The starting design was a helical minibinder of 89 residues, which laid its first and third helices against a bacterial protein containing a response regulatory domain.

Target sequence: MPHILLVDDEEALRESLTYTLQKEGYIVTTAGDGMSAIKQFHKQVPDIILLDLMLPGIDGMEVCWRLRAFSDIPIVMLTAKDQDIEKIWGLEAGADDYITKPFSTRELLARIKAVLRRRTDEKKGDANSIAGEQGNTNAEEQIRKF

Starting design: MSKLEKGALNMLRGAIEEFEKLAKEGEEILESEEIKELIEKTKKEIEEINKNIKNMSVDERMEAYRKIRNPARALRKLIKEYKEKEAAQ

Co-folded model of the target and the binder:
């Protein structure tokens, strides 16, 4: 049962999203600010993080940057419409995807499923390529050079 | 360059780029002397950051990021409020 860490400083949104995500079969833990998010991450490592960009104290971009120092757990940024440039540099800082507020329940769930499916595919590829990673690297070089 | 160093550099460059976009827009539509002073002060800070950006530590880059991000967010809010008032007329 996938575990979601939901990080947003708006209590009402956190409660509403928690209910929706739990109803869909996810385990949900929450944080209301950036430092609490890092603390909660270490307490119980999630399968995916939903991370609001606009957090008090350290913001979501900085949280993402800090987590990437030691984790590749999927991070989906929750952004405002007027933050297009921050979406680009959020991906460069290590976010996996973003979703623009306001978003529907359907859009949120679809993004979560897509990101989790992509990670499952990467894990299957990594498992298959442990023995073939040495060969996979060589194959990629040969293909690119041709 | 380490992943942390690349991330901090990218965040700082992104904040500068966003501020420069907002400053251009703000200068076109906002007439406040207070806003002009905010923009000018932040442009001077960006000049200093750009002089030193390659030699900045990770911590210095993150501090610089916050120095640019805060005025950028303030400016974005003011531009949004102006546009909402204009649309309501």
């Amino acid at each position: 049962m996938p575990h979601i860490l939901l990080v947003d400083d708006e209590e009402a949104l956190r409660e509403s999203l928690t209910y929706t995500l739990q109803k869909e079969g996810y385990i949900v833990t929450t944080a209301g600010d950036g430092m609490s998010a890092i603390k909660q991450f270490h307490k119980q490592v999630p399968d995916i993080i939903l991370l609001d960009l606009m957090l008090p104290g350290i913001d979501g971009m900085e949280v993402c940057w800090r987590l990437r120092a030691f984790s590749d757990i999927p991070i989906v940024m929750l952004t405002a419409k007027d933050q297009d440039i921050e979406k680009i540099w959020g991906l460069e800082a290590g976010a996996d995807d973003y979703i623009t507020k306001p978003f529907s329940t359907r859009e949120l769930l679809a993004r979560i499923k897509a990101v989790l499916r992509r990670r499952t595919d990467e894990k299957k590829g990594d498992a298959n390529s442990i023995a073939g990673e040495q060969g996979n690297t060589n194959a990629e070089e040969q293909i690119r050079k041709f | 360059m380490s992943k942390l160093e690349k991330g901090a550099l990218n965040m700082l460059r992104g904040a500068i780029e966003e501020f420069e976009k907002l400053a251009k827009e703000g200068e076109e539509i906002l007439e406040s002397e207070e806003i002009k002073e905010l923009i000018e002060k932040t442009k001077k800070e960006i000049e200093e950051i750009n002089k030193n950006i390659k030699n900045m530590s990770v911590d210095e880059r993150m501090e610089a990021y916050r120095k640019i991000r805060n005025p950028a967010r303030a400016l974005r809010k003011l531009i949004k409020e102006y546009k909402e008032k204009e649309a309501a007329q």

Along helix 1, the binder's Leu4, Ala8 and Met11 gathered around target Trp65, Ala15 met target Trp89, and Glu18 and Lys21 reached target Ile85. From helix 3, Val58 and Met62 also leaned on target Trp65. Beyond them, binder Tyr65, Arg66, Arg69, Arg73 and Arg76 faced an acidic stretch formed by the target's Asp59, Glu62 and Glu86.

All structures and effects on binding were computed with a model rather than measured. Each mutant was made from, and compared with, the best design so far, called the reference.

## Mutant 1: E18V

Binder Glu18 lay against target Ile85 and Glu86, placing two negative charges close together. With valine in its place, the mutant underperformed the starting design in silico. It could not be placed reliably on the target, so no contacts explained why removing an apparent repulsion was unhelpful.

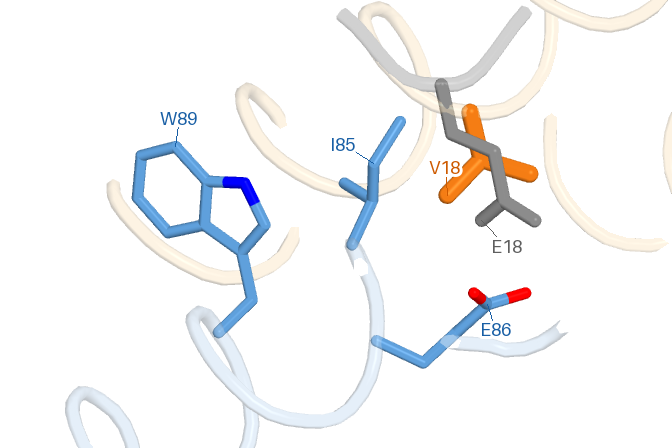
E18V beside target Ile85, Glu86 and Trp89, with the old side chain gray, the new one orange and target residues blue. Dashes in these pictures mark polar contacts in a single prediction; the description keeps to bonds found in a majority of the models.

## Mutant 2: K21R

Lys21 of helix 1, which touched target Ile85, became arginine. The exchange made no appreciable difference in silico and was not kept. Arg21 found no steady partner, and binder Arg76 lost its contacts with target Asp82. In this setting, one positive side chain apparently served about as well as the other.

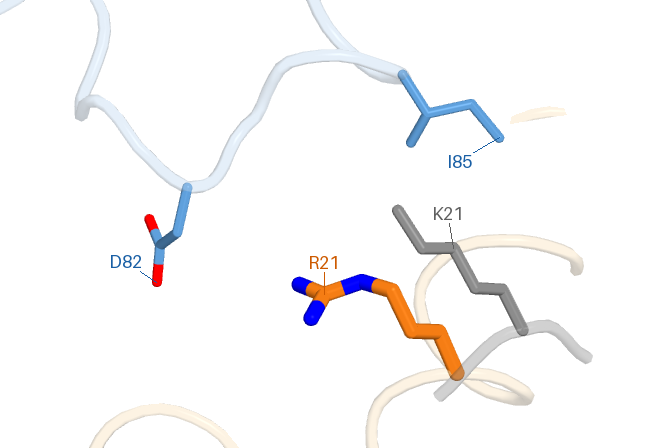
K21R with target Asp82 and Ile85.

## Mutant 3: M62I

On helix 3, binder Met62 rested against target Glu62 and Trp65. Changing it to isoleucine was expected to hurt binding greatly, and no dependable pose emerged. Both residues are nonpolar, but isoleucine is shorter and branches near the backbone, so it may have been unable to follow the same surface.

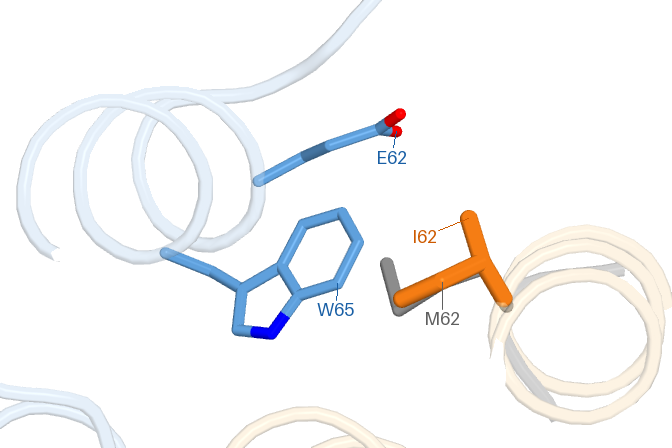
M62I with target Glu62 and Trp65.

## Mutant 4: L4Q

Binder Leu4 touched target Trp65 and Ala69 and made a hydrogen bond to Trp65 through its own backbone. The glutamine mutant outperformed the starting design in silico and became the reference.

Gln4 kept those contacts and added hydrogen bonds to the backbone of both target residues, which probably anchored the start of helix 1. Contacts around target Trp89 also changed: binder Ala15 and Tyr65 left it, Asn10 and Arg13 settled against it, and Glu17 formed a hydrogen bond with it.

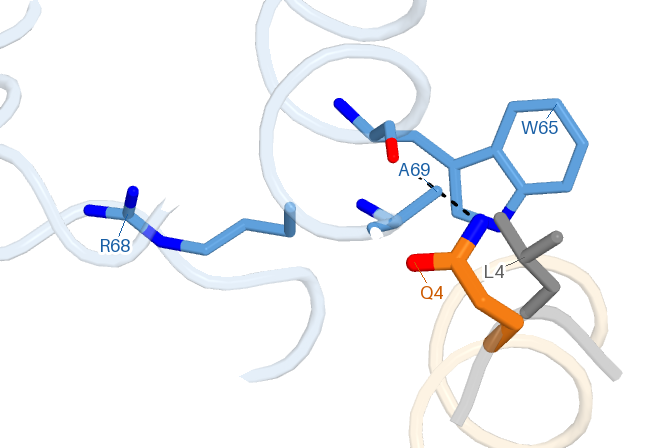
L4Q with target Trp65, Arg68 and Ala69.

## Mutant 5: E18V

Binder Glu18, still beside target Ile85 and Glu86, was again changed to valine, now in the presence of Gln4. This time the mutation was expected to help, and it was carried forward.

Val18 touched both neighbors without bringing a negative charge to Glu86. Binder Lys21 regained contact with target Ile85, and Arg73 formed a hydrogen bond to the backbone of target Leu55. Since the same mutation had underperformed earlier, relief of the repulsion may have paid off only once Gln4 had altered the seating of the helix.

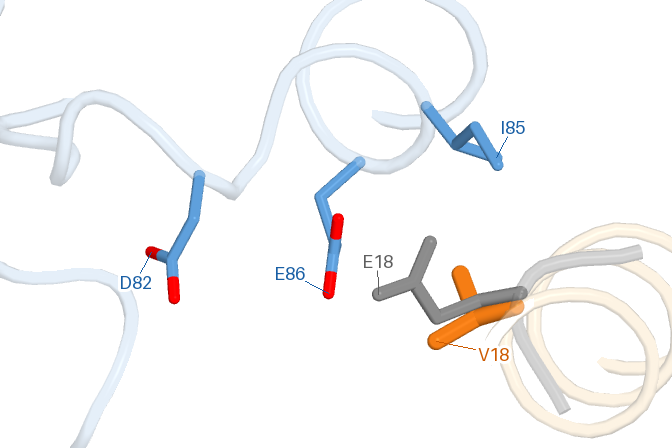
E18V with target Asp82, Ile85 and Glu86.

## Mutant 6: M62R

Arginine replaced binder Met62, the neighbor of target Glu62 and Trp65. The mutant underperformed by a wide margin in silico and had no credible placement. Although arginine could in principle pair with Glu62, a charged group was probably a poor substitute for methionine's nonpolar contact.

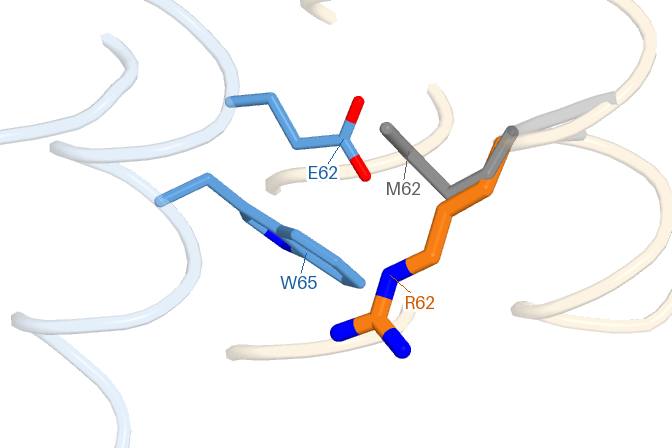
M62R laid onto the earlier design's pose, with target Glu62 and Trp65.

## Mutant 7: Y65T

Binder Tyr65, on helix 3, touched target Asp59 and made a hydrogen bond to it. Threonine at this position was expected to hurt severely, and the arrangement of the complex became uncertain. Threonine also carries a hydroxyl, but it likely could not span the distance covered by the aromatic ring.

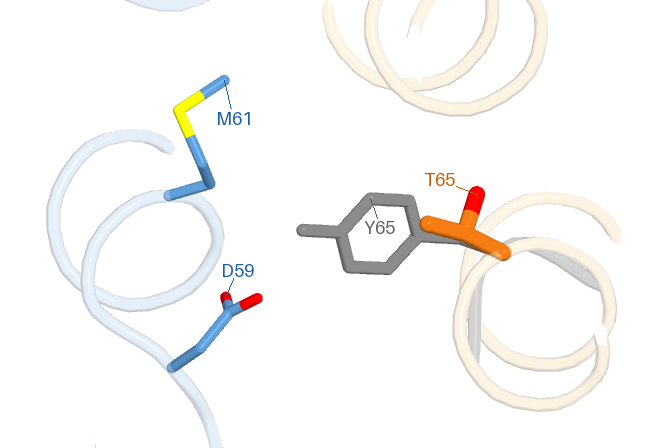
Y65T laid onto the earlier design's pose, with target Asp59 and Met61.

## Mutant 8: M11R

Met11 of helix 1, nestled among target Met61, Glu62 and Trp65, was changed to arginine. In silico the mutant fell far below the reference, and no trustworthy pose was found. The likely cost was that of burying a charge against the target's methionine and tryptophan.

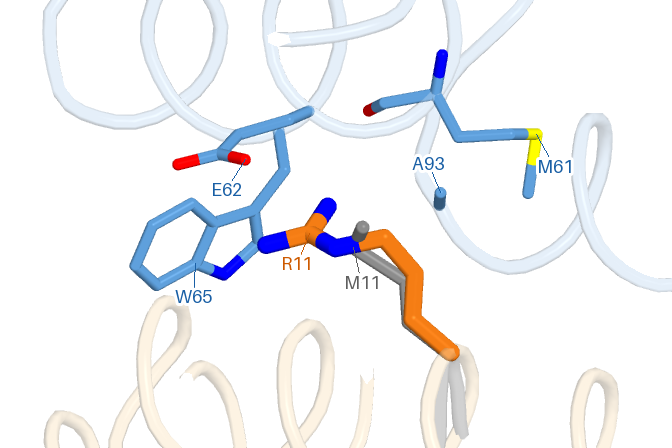
M11R laid onto the earlier design's pose, with target Met61, Glu62, Trp65 and Ala93.

## Mutant 9: M62I

Isoleucine again replaced binder Met62 next to target Glu62 and Trp65, now in a design carrying Gln4 and Val18. It underperformed in silico, though by less than before. Ile62 held on to Trp65 but no longer reached Glu62, while binder Tyr65 picked up a contact with target Met61. This suggested that methionine's length and flexibility let it cover both neighbors.

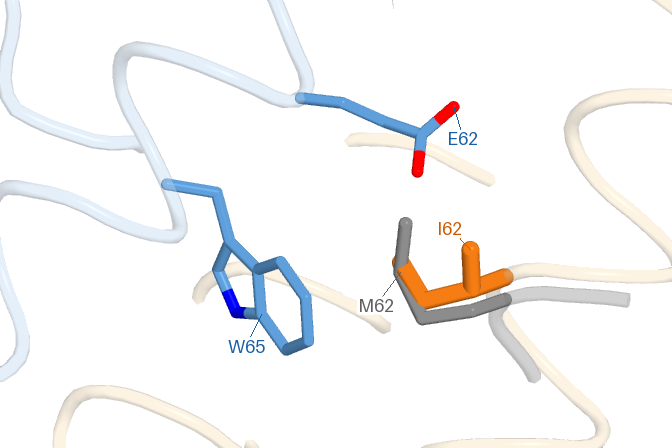
M62I with target Glu62 and Trp65.

## Mutant 10: N10A+K21R

Two residues of helix 1 changed together: Asn10, which touched target Trp89, and Lys21, which touched target Ile85. The double mutant outperformed the reference in silico and took its place.

Ala10 stayed against Trp89, and Arg21 kept Ile85 while adding a salt bridge to target Asp84. Binder Met11 also regained target Ala93. A small methyl group beside the tryptophan and a new charge pair were both plausible benefits. Neither mutation could be credited alone, and K21R had been neutral in the starting design.

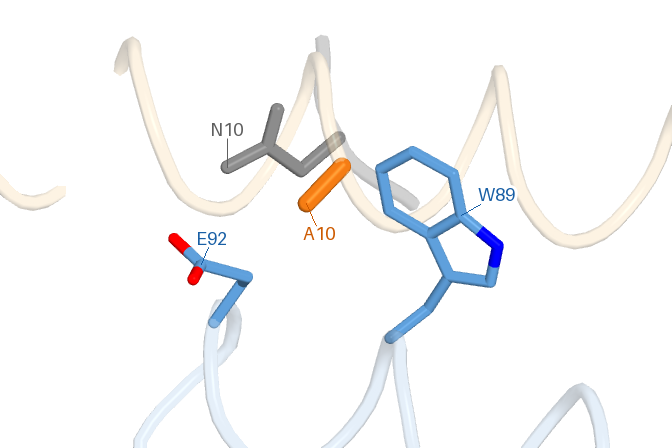
N10A with target Trp89 and Glu92.

## Mutant 11: M62Y+R73K

On helix 3, Met62 contacted target Glu62 and Trp65, while Arg73 touched target Met54 and hydrogen-bonded to the backbone of Leu55. Replacing them with tyrosine and lysine was expected to hurt greatly.

Tyr62 retained both neighbors and added hydrogen bonds to target Glu62 and Arg66, and binder Tyr65 and Arg69 also engaged Glu62. However, Lys73 kept only Met54, and binder Met11 lost target Ala93. The rigid ring may have disturbed the fit, or the lost backbone bond may have mattered; the contacts did not readily explain so large a setback.

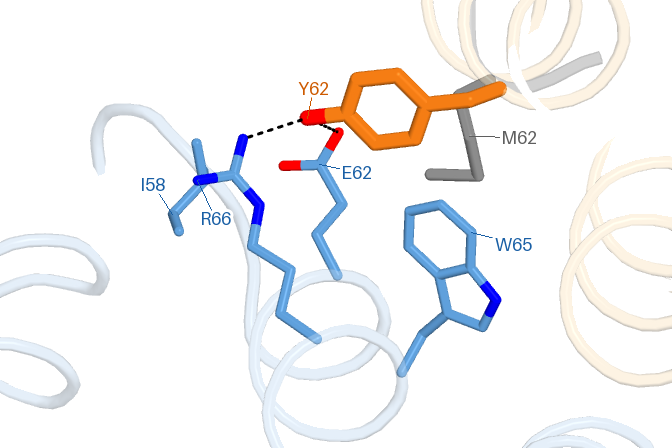
M62Y with target Ile58, Glu62, Trp65 and Arg66.

## Mutant 12: A10L

Binder Ala10, adjoining target Trp89, was enlarged to leucine. The result underperformed in silico. Leu10 reached target Glu92 as well as Trp89, but the neighboring binder Met11 lost target Ala93. The extra bulk perhaps held this part of helix 1 away from the surface.

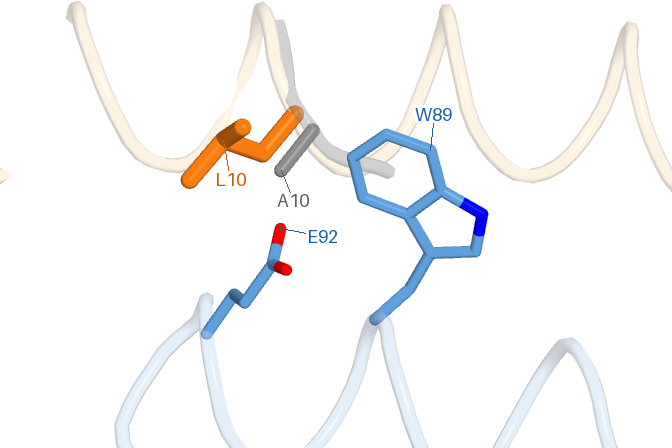
A10L with target Trp89 and Glu92.

## Mutant 13: Q4L

Binder Gln4, hydrogen-bonded to the backbone of target Trp65 and Ala69, was returned to leucine. The reversion was expected to hurt. Leu4 still touched both residues and kept the bond from its own backbone, but the bonds to the target's backbone disappeared. With no contacts changing elsewhere, this supported the glutamine amide as the source of the predicted advantage.

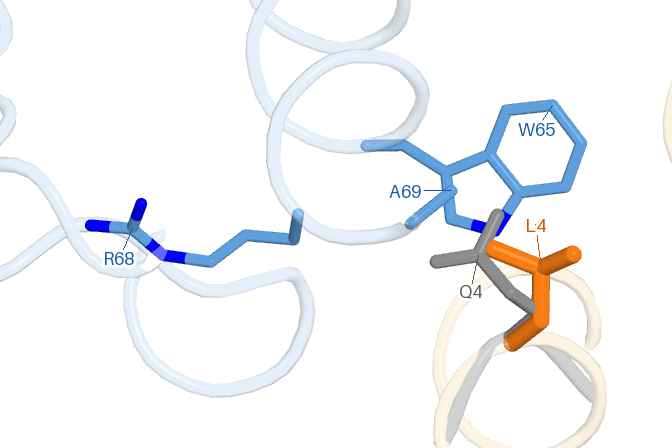
Q4L with target Trp65, Arg68 and Ala69.

## Mutant 14: E17R+R69I

Glu17 of helix 1 touched target Ile85 and hydrogen-bonded to Trp89, while Arg69 of helix 3 formed a salt bridge with target Asp59. With arginine and isoleucine in their places, the design underperformed in silico.

Arg17 kept only Ile85, and Ile69 merely grazed Asp59. Target Trp89 lost binder Ala10 and Arg13 and met Val18 instead. The loss of either polar interaction could have been responsible.

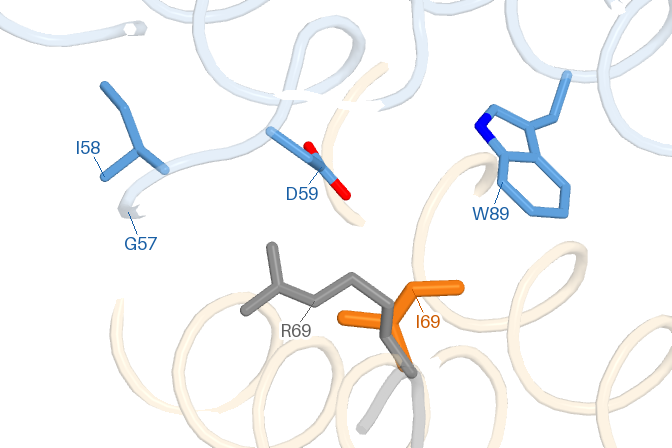
R69I with target Gly57, Ile58, Asp59 and Trp89.

## Mutant 15: R13I+Y65H

Binder Arg13 lay along target Trp89, and binder Tyr65 hydrogen-bonded to target Asp59. Their joint replacement by isoleucine and histidine was expected to hurt badly, and it left no convincing pose. Both new side chains were shorter and may have fallen short of their partners. The result echoed Y65T, although the share due to R13I was unknown.

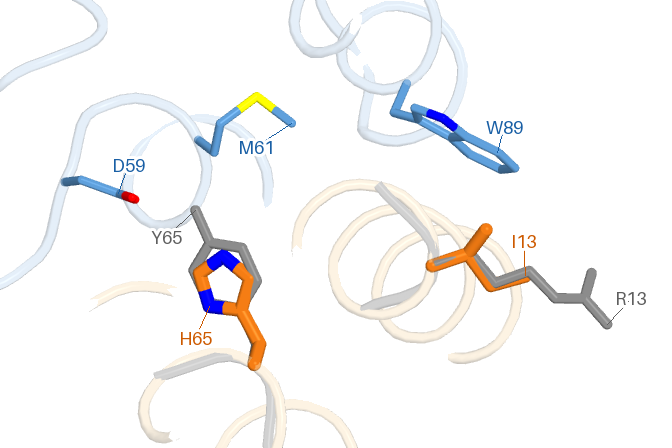
R13I+Y65H laid onto the earlier design's pose, with target Asp59, Met61 and Trp89.

## Mutant 16: R69L+R76M

Two arginines of helix 3 became nonpolar. Arg69 had paired with target Asp59, and Arg76 with target Asp82 and Glu86, besides bonding to the backbone of Asp82. This mutant underperformed heavily in silico.

Leu69 touched target Asp59 and Trp89, while Met76 only brushed Glu86. Trp89 gained binder Val18 but lost its contacts with Ala10 and Arg13 and its hydrogen bond to Glu17. Stripping salt bridges from so acidic a surface was the likeliest cause, though the two mutations were not separated.

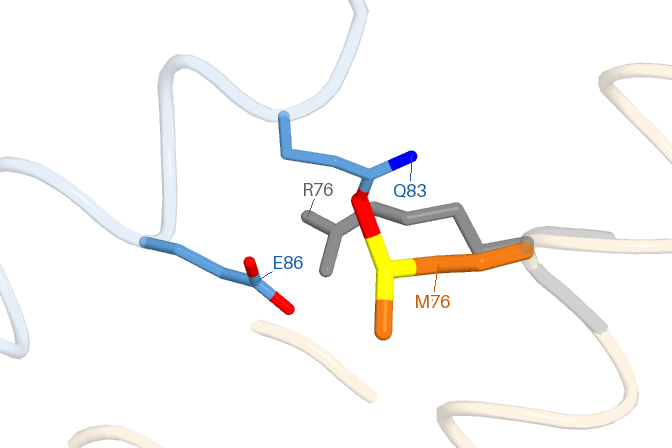
R76M with target Gln83 and Glu86, the old binder laid onto the new pose.

## Mutant 17: A8N+V18A

On helix 1, Ala8 adjoined target Trp65, and Val18 rested on target Ile85 and Glu86. Enlarging the first to asparagine while trimming the second to alanine was expected to hurt. Asn8 still met Trp65, but Ala18 scarcely reached its neighbors, and binder Met11 lost target Ala93. Crowding at position 8, a gap at position 18, or both could have accounted for the outcome.

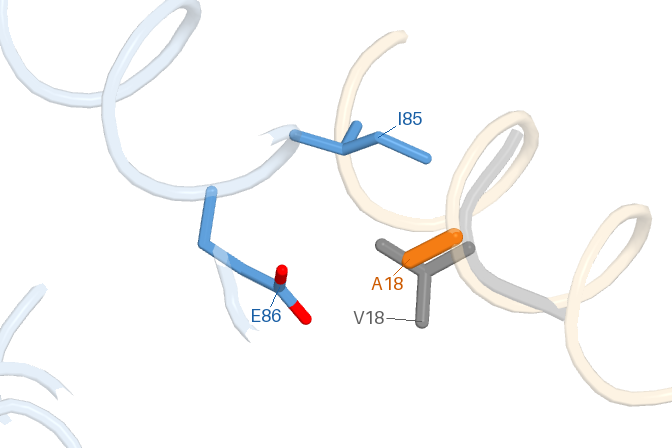
V18A with target Ile85 and Glu86.

## The final design

The best design was mutant 10, which carried L4Q+N10A+E18V+K21R relative to the start. It far outperformed the starting design in silico, and its interface was predicted with confidence.

Final sequence: MSKQEKGALAMLRGAIEVFERLAKEGEEILESEEIKELIEKTKKEIEEINKNIKNMSVDERMEAYRKIRNPARALRKLIKEYKEKEAAQ

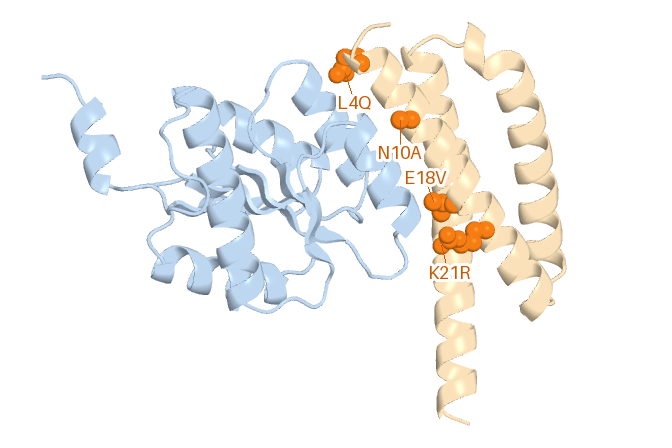
The whole final complex, with the target pale blue, the binder pale orange and the side chains that differ from the start as orange spheres.

## What the target wanted

Around target Trp65, the predictions favored methionine at binder positions 11 and 62, and a glutamine at position 4 able to hydrogen-bond to the target's backbone. Beside target Trp89, they favored a small residue at binder position 10, with Arg13 and Glu17 completing the contact. Near target Ile85, valine was preferred to glutamate at binder position 18 once Gln4 was present, and Arg21 could reach target Asp84.

Across the acidic surface, the favored binder offered long polar side chains: Tyr65 and Arg69 for target Asp59, Arg73 for the backbone of target Leu55, and Arg76 for target Asp82 and Glu86. These three arginines, like Arg13 and Glu17, were changed only in double mutants, so their individual worth remained uncertain.

The predictions argued against arginine in place of either methionine, a branched side chain at binder position 62, leucine's bulk at position 10, a short side chain at position 65, and nonpolar replacements for the salt-bridging arginines. Added contacts did not guarantee a predicted gain, and the value of a mutation could depend on the design into which it was placed.